Designing a helical minibinder for an ArsR-family regulator

The target is a DNA-binding transcriptional regulator of the ArsR family, possibly a single domain of it. Its largely helical binding site mixes aromatic and aliphatic side chains with acidic and basic ones. The chemical problem is to cover the nonpolar surface, which favors burial, while accommodating neighboring charges, which are costly to remove from water.

Target sequence: MAEDQLSRAFTALADPTRRDIVARLSLGDATPGQLAEPFAMSLQAVSKHLKVLEEAGLISRTRDAQRRPCHLETAVLDEMTAWVDRYRRNAEERFRRLDAVLAALAEDEEQDQEETAQQDEGVASS

Starting binder sequence: MKKKETRKERIERLIKRKDKLKKEYDDKYDEAYEKAKKIVKEKGFEGNEEAYKAIFVGSFQPSEKPLQKLFKELMKELKELL

Structure prediction before any mutation:
Amino acid sequence: MAEDQLSRAFTALADPTRRDIVARLSLGDATPGQLAEPFAMSLQAVSKHLKVLEEAGLISRTRDAQRRPCHLETAVLDEMTAWVDRYRRNAEERFRRLDAVLAALAEDEEQDQEETAQQDEGVASS
Amino acid sequence: MKKKETRKERIERLIKRKDKLKKEYDDKYDEAYEKAKKIVKEKGFEGNEEAYKAIFVGSFQPSEKPLQKLFKELMKELKELL
Repeated sequence: MAEDQLSRAFTALADPTRRDIVARLSLGDATPGQLAEPFAMSLQAVSKHLKVLEEAGLISRTRDAQRRPCHLETAVLDEMTAWVDRYRRNAEERFRRLDAVLAALAEDEEQDQEETAQQDEGVASS
Repeated sequence: MKKKETRKERIERLIKRKDKLKKEYDDKYDEAYEKAKKIVKEKGFEGNEEAYKAIFVGSFQPSEKPLQKLFKELMKELKELL
């Protein structure tokens, strides 16, 4: 359940309009009407975006207010950034492991070639 | 010689492929970071941490499958050298 919600949140924020809506809500709650005006969008178009954001858990709506202002859920956004940080750390660890193995193999190959060249040193040519 | 790859040449090719993979990964992250900084500034959200976070995570869009596939291919070639 939580893993699917995180995936929905990344999908929701792939759209630049939805990112702009989230950025606006970071300044304070707003009604769908207040969001529609600056984006030059119909209320219907804004409502479609808000549904995606709400289903992803990125916003919540007040049920007891007539205009139903939207509120940014910063905890979901924090979970997304934490996941990106873990993703980065895991990738960096994999690169470090590859670097270490490849460096060791390159060192062994260089050493073997030096030893072979020294042992074959019966020929005057160099 | 030219047609058959030596062990040394295989090691060097794997190092170059690993460097390319790391550069592609770092470039993708850096592009998302710089894009987010630019957009935050252009839209008047400088200093707003939540706006930055939304733009960055939305732009970065990490995908584990392509990265995992490349690591798997590199590890397969590495096992042939070990």

All structures here are computer models, and every verdict on binding is a prediction from them, not a measurement.

The 82-residue binder has two helices joined by a loop. Helix 1 runs along the target from E109 past L102 and F95 to R88. The loop meets target residues A23 to L27, and helix 2 returns past the target's L77, W83 and Y87 toward V101. Mutations always refer to the binder. Each mutant is compared with the working design, the best so far, which is initially the starting sequence.

1. L21F+K22Y+Y25L leaves predicted binding about the same, so the working design is unchanged. In helix 1, both new rings lie against target F95, and Y22 also reaches target E92. The smaller L25 keeps target Y87 but gives up R88, A91 and F95, while binder D26 gains a salt bridge to target R88. The gains and losses may roughly cancel.

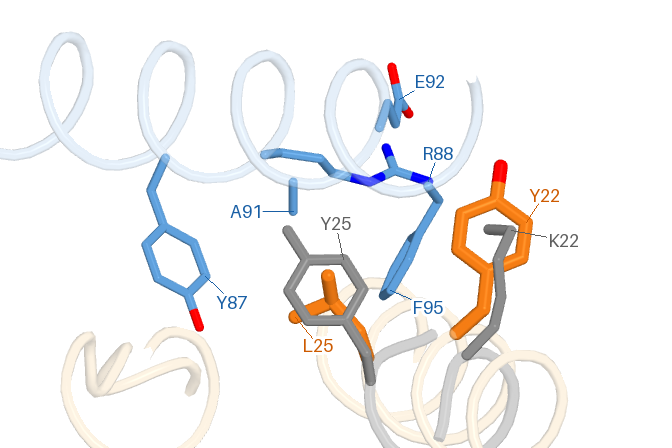
Y25L and K22Y beside target Y87, R88, A91, E92 and F95, with old side chains gray, new ones orange and target residues blue. Here and below, any dashes link polar atoms that lie close in one sampled model; some don't hold up in repeat predictions, and the text doesn't count them.

2. K18F+S63A+F71Q is predicted to bind far more weakly. Binder K18 had laid its carbon chain against target F95, L98 and L102 and paired its charge with D99; phenylalanine keeps only F95 and L98. In helix 2, Q71 abandons the target's R94, F95 and L98 for a hydrogen bond to Y87, and A63 loses the backbone hydrogen bond that serine made to that tyrosine. Losing both a charge pair and aromatic cover around target F95 is a plausible cause.

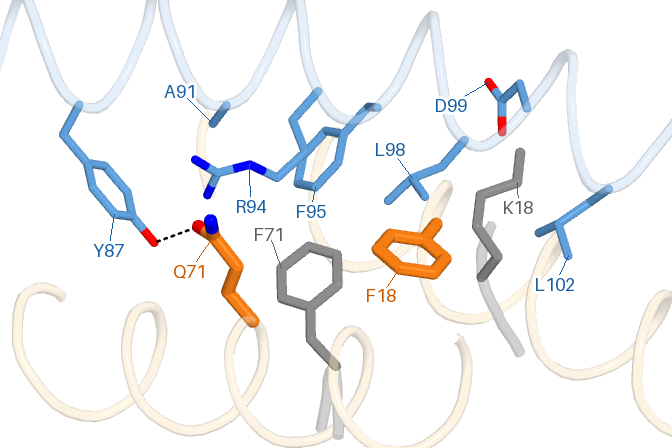
K18F and F71Q with target Y87, R94, F95, L98, D99 and L102.

3. With F45N+G58I, predicted affinity decreases sharply. The loop's F45 had covered target A23, R24 and L27, whereas asparagine meets only L27. In helix 2, I58 presses against target R19, V22 and A23, where glycine made only glancing contact with the target. The binder also loses K43's salt bridge to target D20 and N48's hydrogen bond to target S26, suggesting that added bulk, lost loop packing or both disturb this end of the interface.

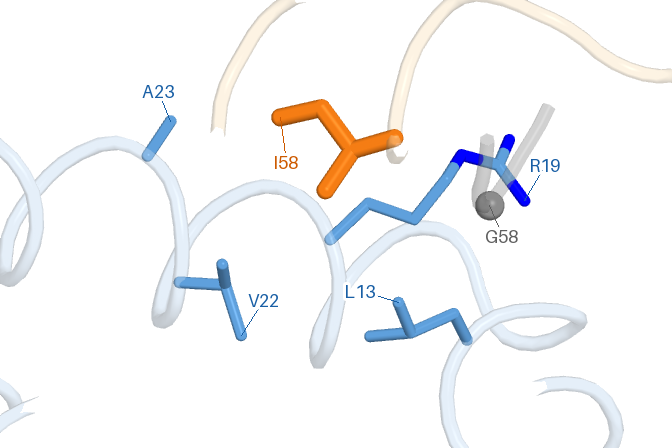
G58I beside target L13, R19, V22 and A23.

4. For L14F+K53R+S63P, predicted binding is weaker. F14 still meets target L102, and P63 preserves the backbone hydrogen bond to target Y87. In helix 2, R53 retains the salt bridge to target D78 but loses lysine's contact with L77. Binder L21 and Y25 both leave target F95, so a less snug helix 1 may outweigh new hydrogen bonds elsewhere.

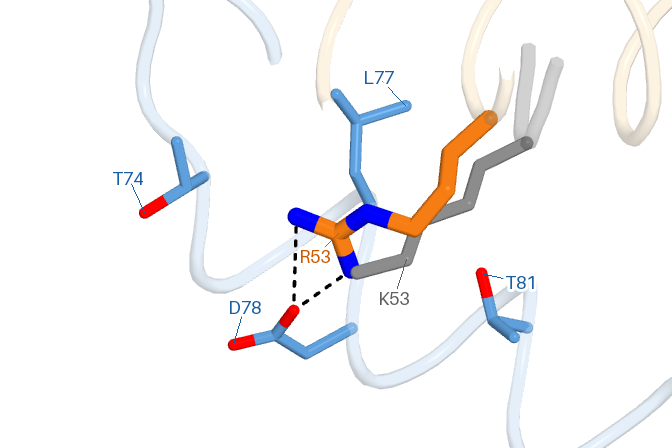
K53R with target T74, L77, D78 and T81.

5. L14M+E50I produces no clear change in predicted affinity and is not adopted. Methionine, flexible and nonpolar, takes over leucine's contact with target L102. Near the start of helix 2, I50 keeps target S26 and T74 but loses L72 and L77. Position 50 apparently does not require a negative charge.

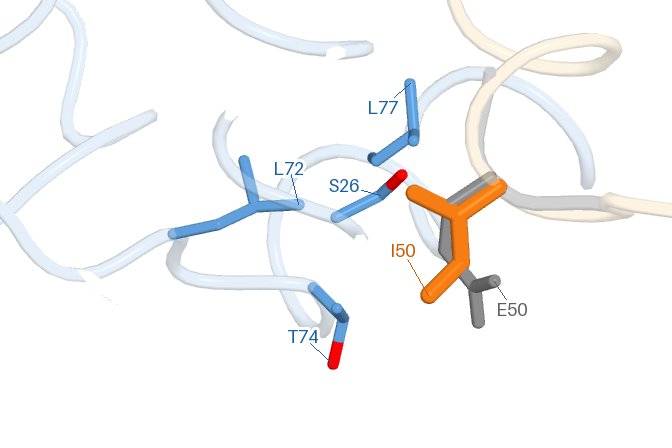
E50I beside target S26, L72, T74 and L77.

6. K22L+N48G is predicted to bind more weakly. Position 22 trades target F95 for R88, and glycine in the loop cannot supply asparagine's hydrogen bond to target S26. Binder L14 also loses target L102, and K18 loses target L98. New polar contacts, including a salt bridge from binder D26 to target R88, seem insufficient to compensate.

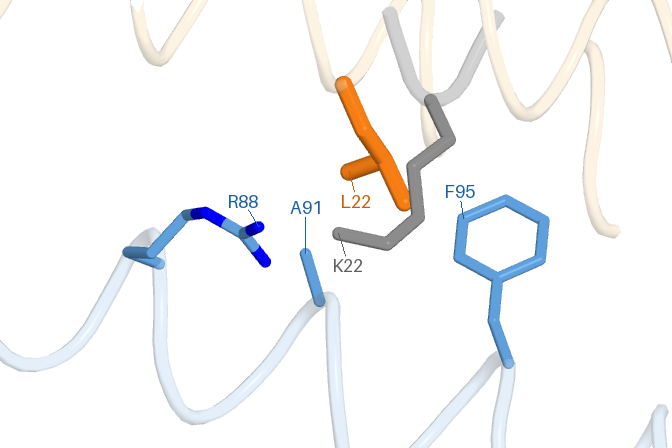
K22L with target R88, A91 and F95.

7. Predicted affinity decreases with K18R+A51G. Arginine preserves the salt bridge to target D99 and the contact with F95, but no longer lies against L98 and L102. In helix 2, G51 lacks the methyl group that rested on target A23. Both changes remove nonpolar contact, which suggests that conserving charge is not enough.

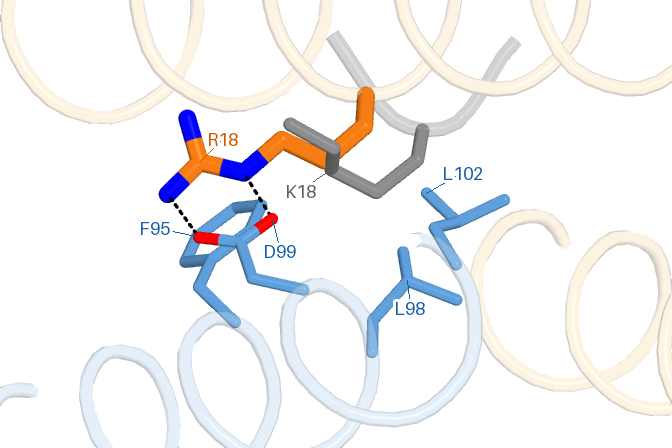
K18R beside target F95, L98, D99 and L102.

8. K53Y+A54F+S59R makes predicted binding much weaker. The model cannot place this mutant reliably, so its contacts are unknown. In the working design, K53 pairs with target D78, A54 fits against target V22 and L77, and S59 grazes target R19. The mutations could remove a salt bridge, crowd a small space and bring like charges together.

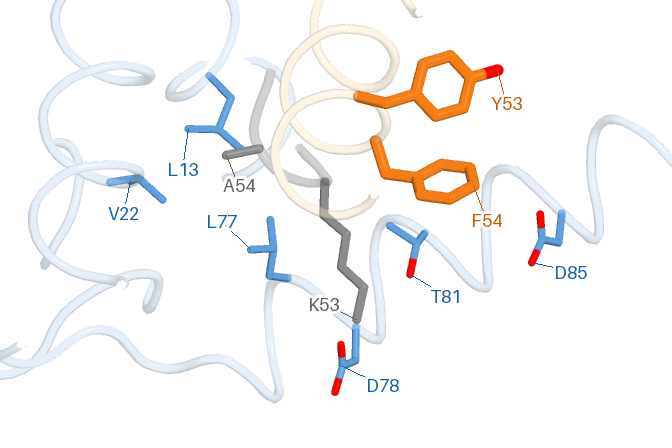
A54F and K53Y overlaid on the working design's pose, with target L13, V22, L77, D78 and T81.

9. Q61Y+E64A is predicted to bind more tightly and becomes the working design. In the middle of helix 2, Q61 had touched target A14 and hydrogen-bonded to the backbone of F10. Tyrosine instead lies against target F10 and W83, rings that binder P62 now vacates. A64 keeps target W83 and Y87 and adds a backbone hydrogen bond to Y87. This aromatic patch probably suits a ring and the removal of a nearby carboxylate, although their contributions cannot be separated.

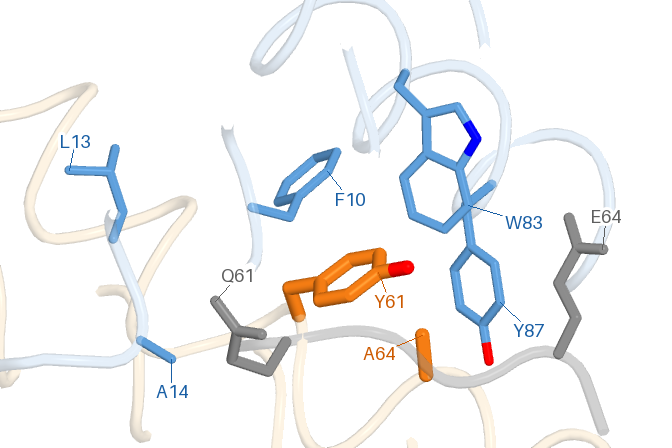
Q61Y and E64A with target F10, L13, A14, W83 and Y87.

10. Predicted affinity decreases greatly for L14K+L21Q+K22R. The helix 1 leucines had covered target L102 and F95, respectively, and their polar replacements hardly reach them. R22 stays on target F95, hydrogen-bonds to its backbone and gains a salt bridge to D99. The lost hydrophobic burial likely costs more than these polar contacts return.

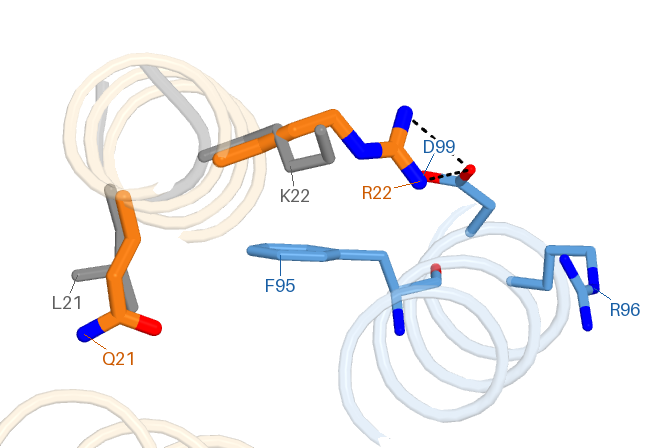
K22R and L21Q beside target F95, R96 and D99.

11. I15R+I55V+L81A is also predicted to bind far more weakly. R15 still touches target L102, but brings a charge to a nonpolar surface, and nearby binder K18 loses its packing against target D99. In helix 2, V55 makes closer contact with target R19, while A81 loses leucine's faint contact with target L105. These modest changes do not clearly explain so large an effect.

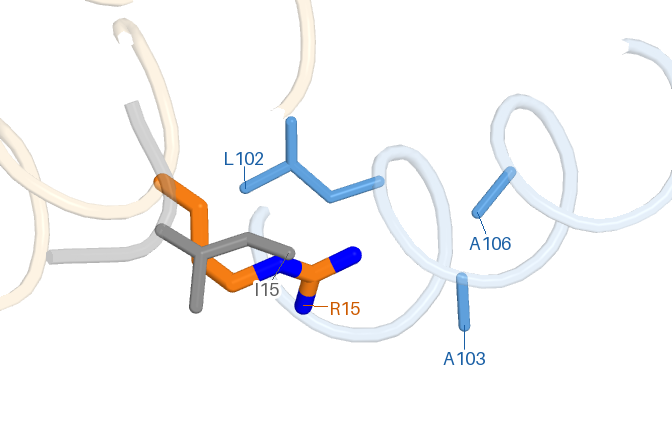
I15R with target L102, A103 and A106.

12. With E50A+K53R+L67K, predicted binding is much weaker. Alanine gives up glutamate's packing against target L72, T74 and L77. R53 keeps target L77 and the D78 salt bridge, and adds T81. K67 loses leucine's light contact with target Y87, and binder A64 comes away from target W83. Helix 2 may be loosening at both sites.

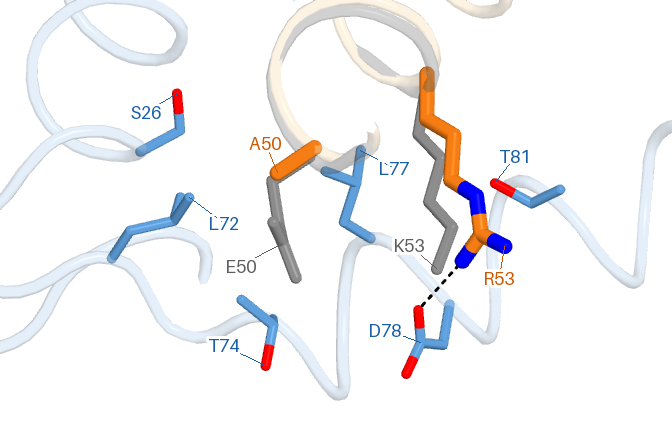
E50A and K53R beside target S26, L72, T74, L77, D78 and T81.

13. A54V+Y61Q brings a large decrease in predicted affinity. Valine adds target L13 and R19 to alanine's V22 and L77, but the restored glutamine finds no stable partner, leaving target F10 and W83. Binder A64 also loses target W83 and its hydrogen bond to Y87. Besides the missing ring, the branched valine may hold helix 2 away from the surface, so extra contacts need not mean a better fit.

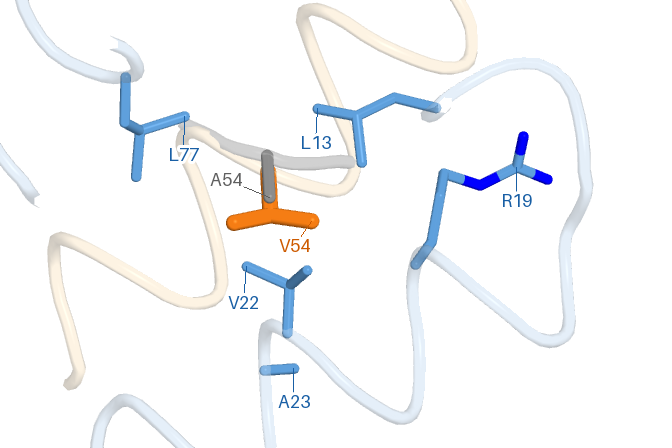
A54V with target L13, R19, V22, A23 and L77.

14. For K22R+K35Y+F60Y, predicted binding is stronger, and this mutant becomes the working design. R22 keeps target F95 and adds a salt bridge to D99. Further along helix 1, Y35 only brushes target R19, but removes a positive charge that lay close to it. In helix 2, Y60 preserves phenylalanine's contacts with target V84 and Y87. Better charge matching is a reasonable explanation, even though binder E50 now sits near target D78. K22R was also in mutant 10, so its salt bridge does not guarantee a gain.

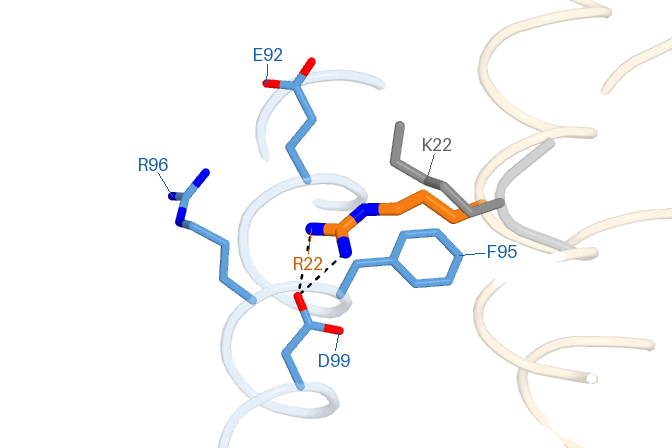
K22R beside target E92, F95, R96 and D99.

15. F45L+E50I+A51V is predicted to bind about as tightly, and the working design stays. Leucine in the loop only grazes target A23 and L27, where phenylalanine had covered these and R24. I50 touches target S26 and T74 and removes the like charge near D78, while V51 retains target A23. Relief of repulsion may offset the thinner loop packing.

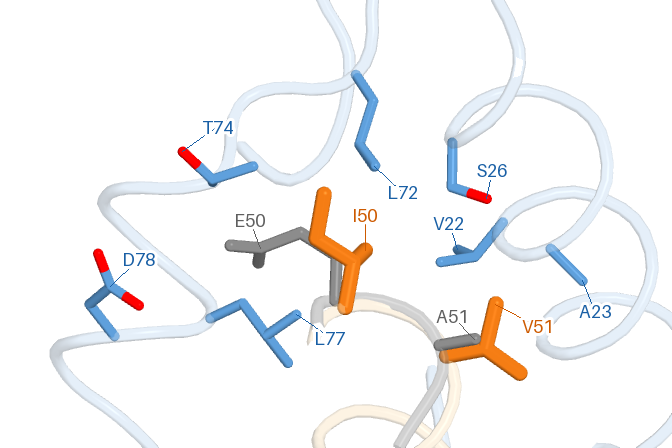
E50I and A51V with target V22, A23, S26, L72, T74, L77 and D78.

16. I15V+Y61D is predicted to bind more weakly. The shorter V15 still meets target L102, but D61 makes no lasting contact where tyrosine had covered target F10 and W83. Binder P62 returns to target W83, apparently without making up the difference. As in mutant 13, the likely lesson is that a polar side chain suits this patch less well than a ring.

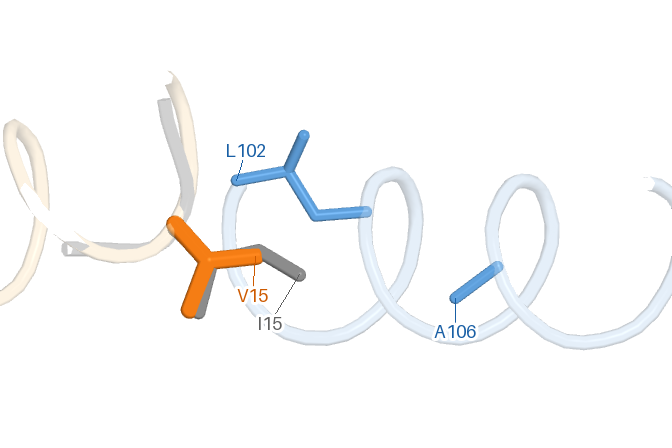
I15V beside target L102 and A106.

17. R7I+L21N+K53W causes a steep decrease in predicted affinity. No dependable model of the complex emerges, so any explanation rests on the working design. There, R7 and K53 form salt bridges to target E109 and D78, respectively, and L21 rests on target F95. Removing both charges and making position 21 polar could weaken widely separated anchors at once.

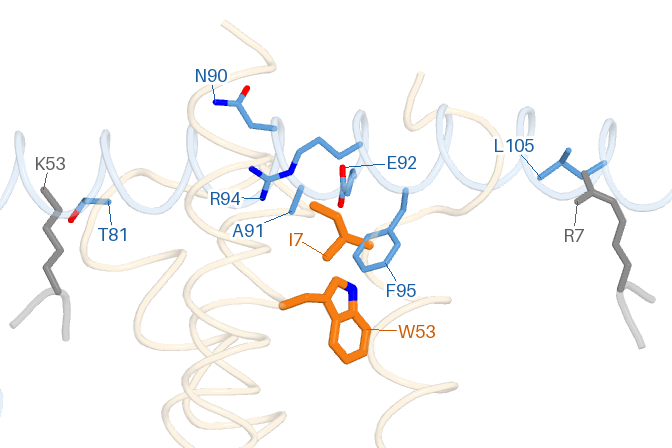
R7I and K53W overlaid on the working design's pose, with target T81, N90, A91, E92, R94, F95 and L105.

The best design overall is mutant 14, which carries K22R+K35Y+F60Y+Q61Y+E64A relative to the start. It is predicted to bind far more tightly than the starting binder, and its interface is modeled with confidence.

Final binder sequence: MKKKETRKERIERLIKRKDKLRKEYDDKYDEAYEYAKKIVKEKGFEGNEEAYKAIFVGSYYPSAKPLQKLFKELMKELKELL

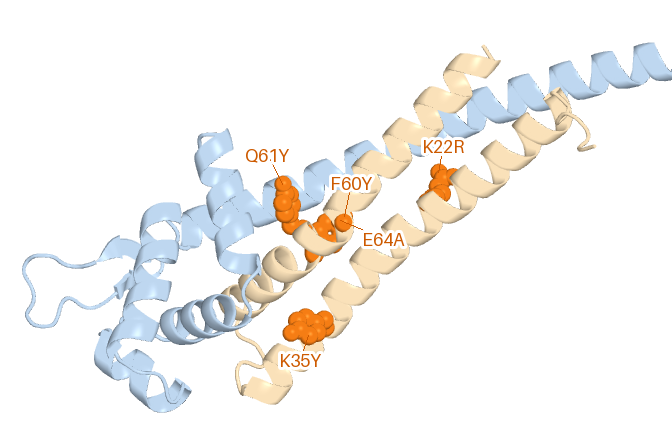
The final complex, with the target pale blue, the binder pale orange and side chains that differ from the start shown as orange spheres.

Because every mutant combines mutations, the preferences at single positions remain inferences. The predictions favor continuous nonpolar cover of the target's F95, L98, L102 and L105, supplied by binder I11, L14, I15, L21, Y25 and F71. Methionine at 14 and phenylalanine at 21 appear tolerable, whereas polar replacements at 14, 15, 21 or 71 accompany much weaker predicted binding. On helix 2, they favor tyrosine at 61 against target F10 and W83, together with alanine at 64, and an aromatic ring at 60 against target V84 and Y87.

Around this core, the predictions favor basic binder residues facing the target's acids: R7 at E109, K18 and R22 at D99, K43 at D20 and K53 at D78. Lysine is the best-supported choice at 18, where it provides packing as well as charge, and at 53. Near target R19, a neutral residue at binder position 35 seems preferable to a positive one.

Toward the loop, the models favor a hydrophobic residue at 45, asparagine at 48 for target S26, and alanine or valine at 51 for target A23, while 50 accepts glutamate or isoleucine. They argue against enlarging binder A54 or G58 near target V22, and against giving up nonpolar packing merely to gain a polar contact.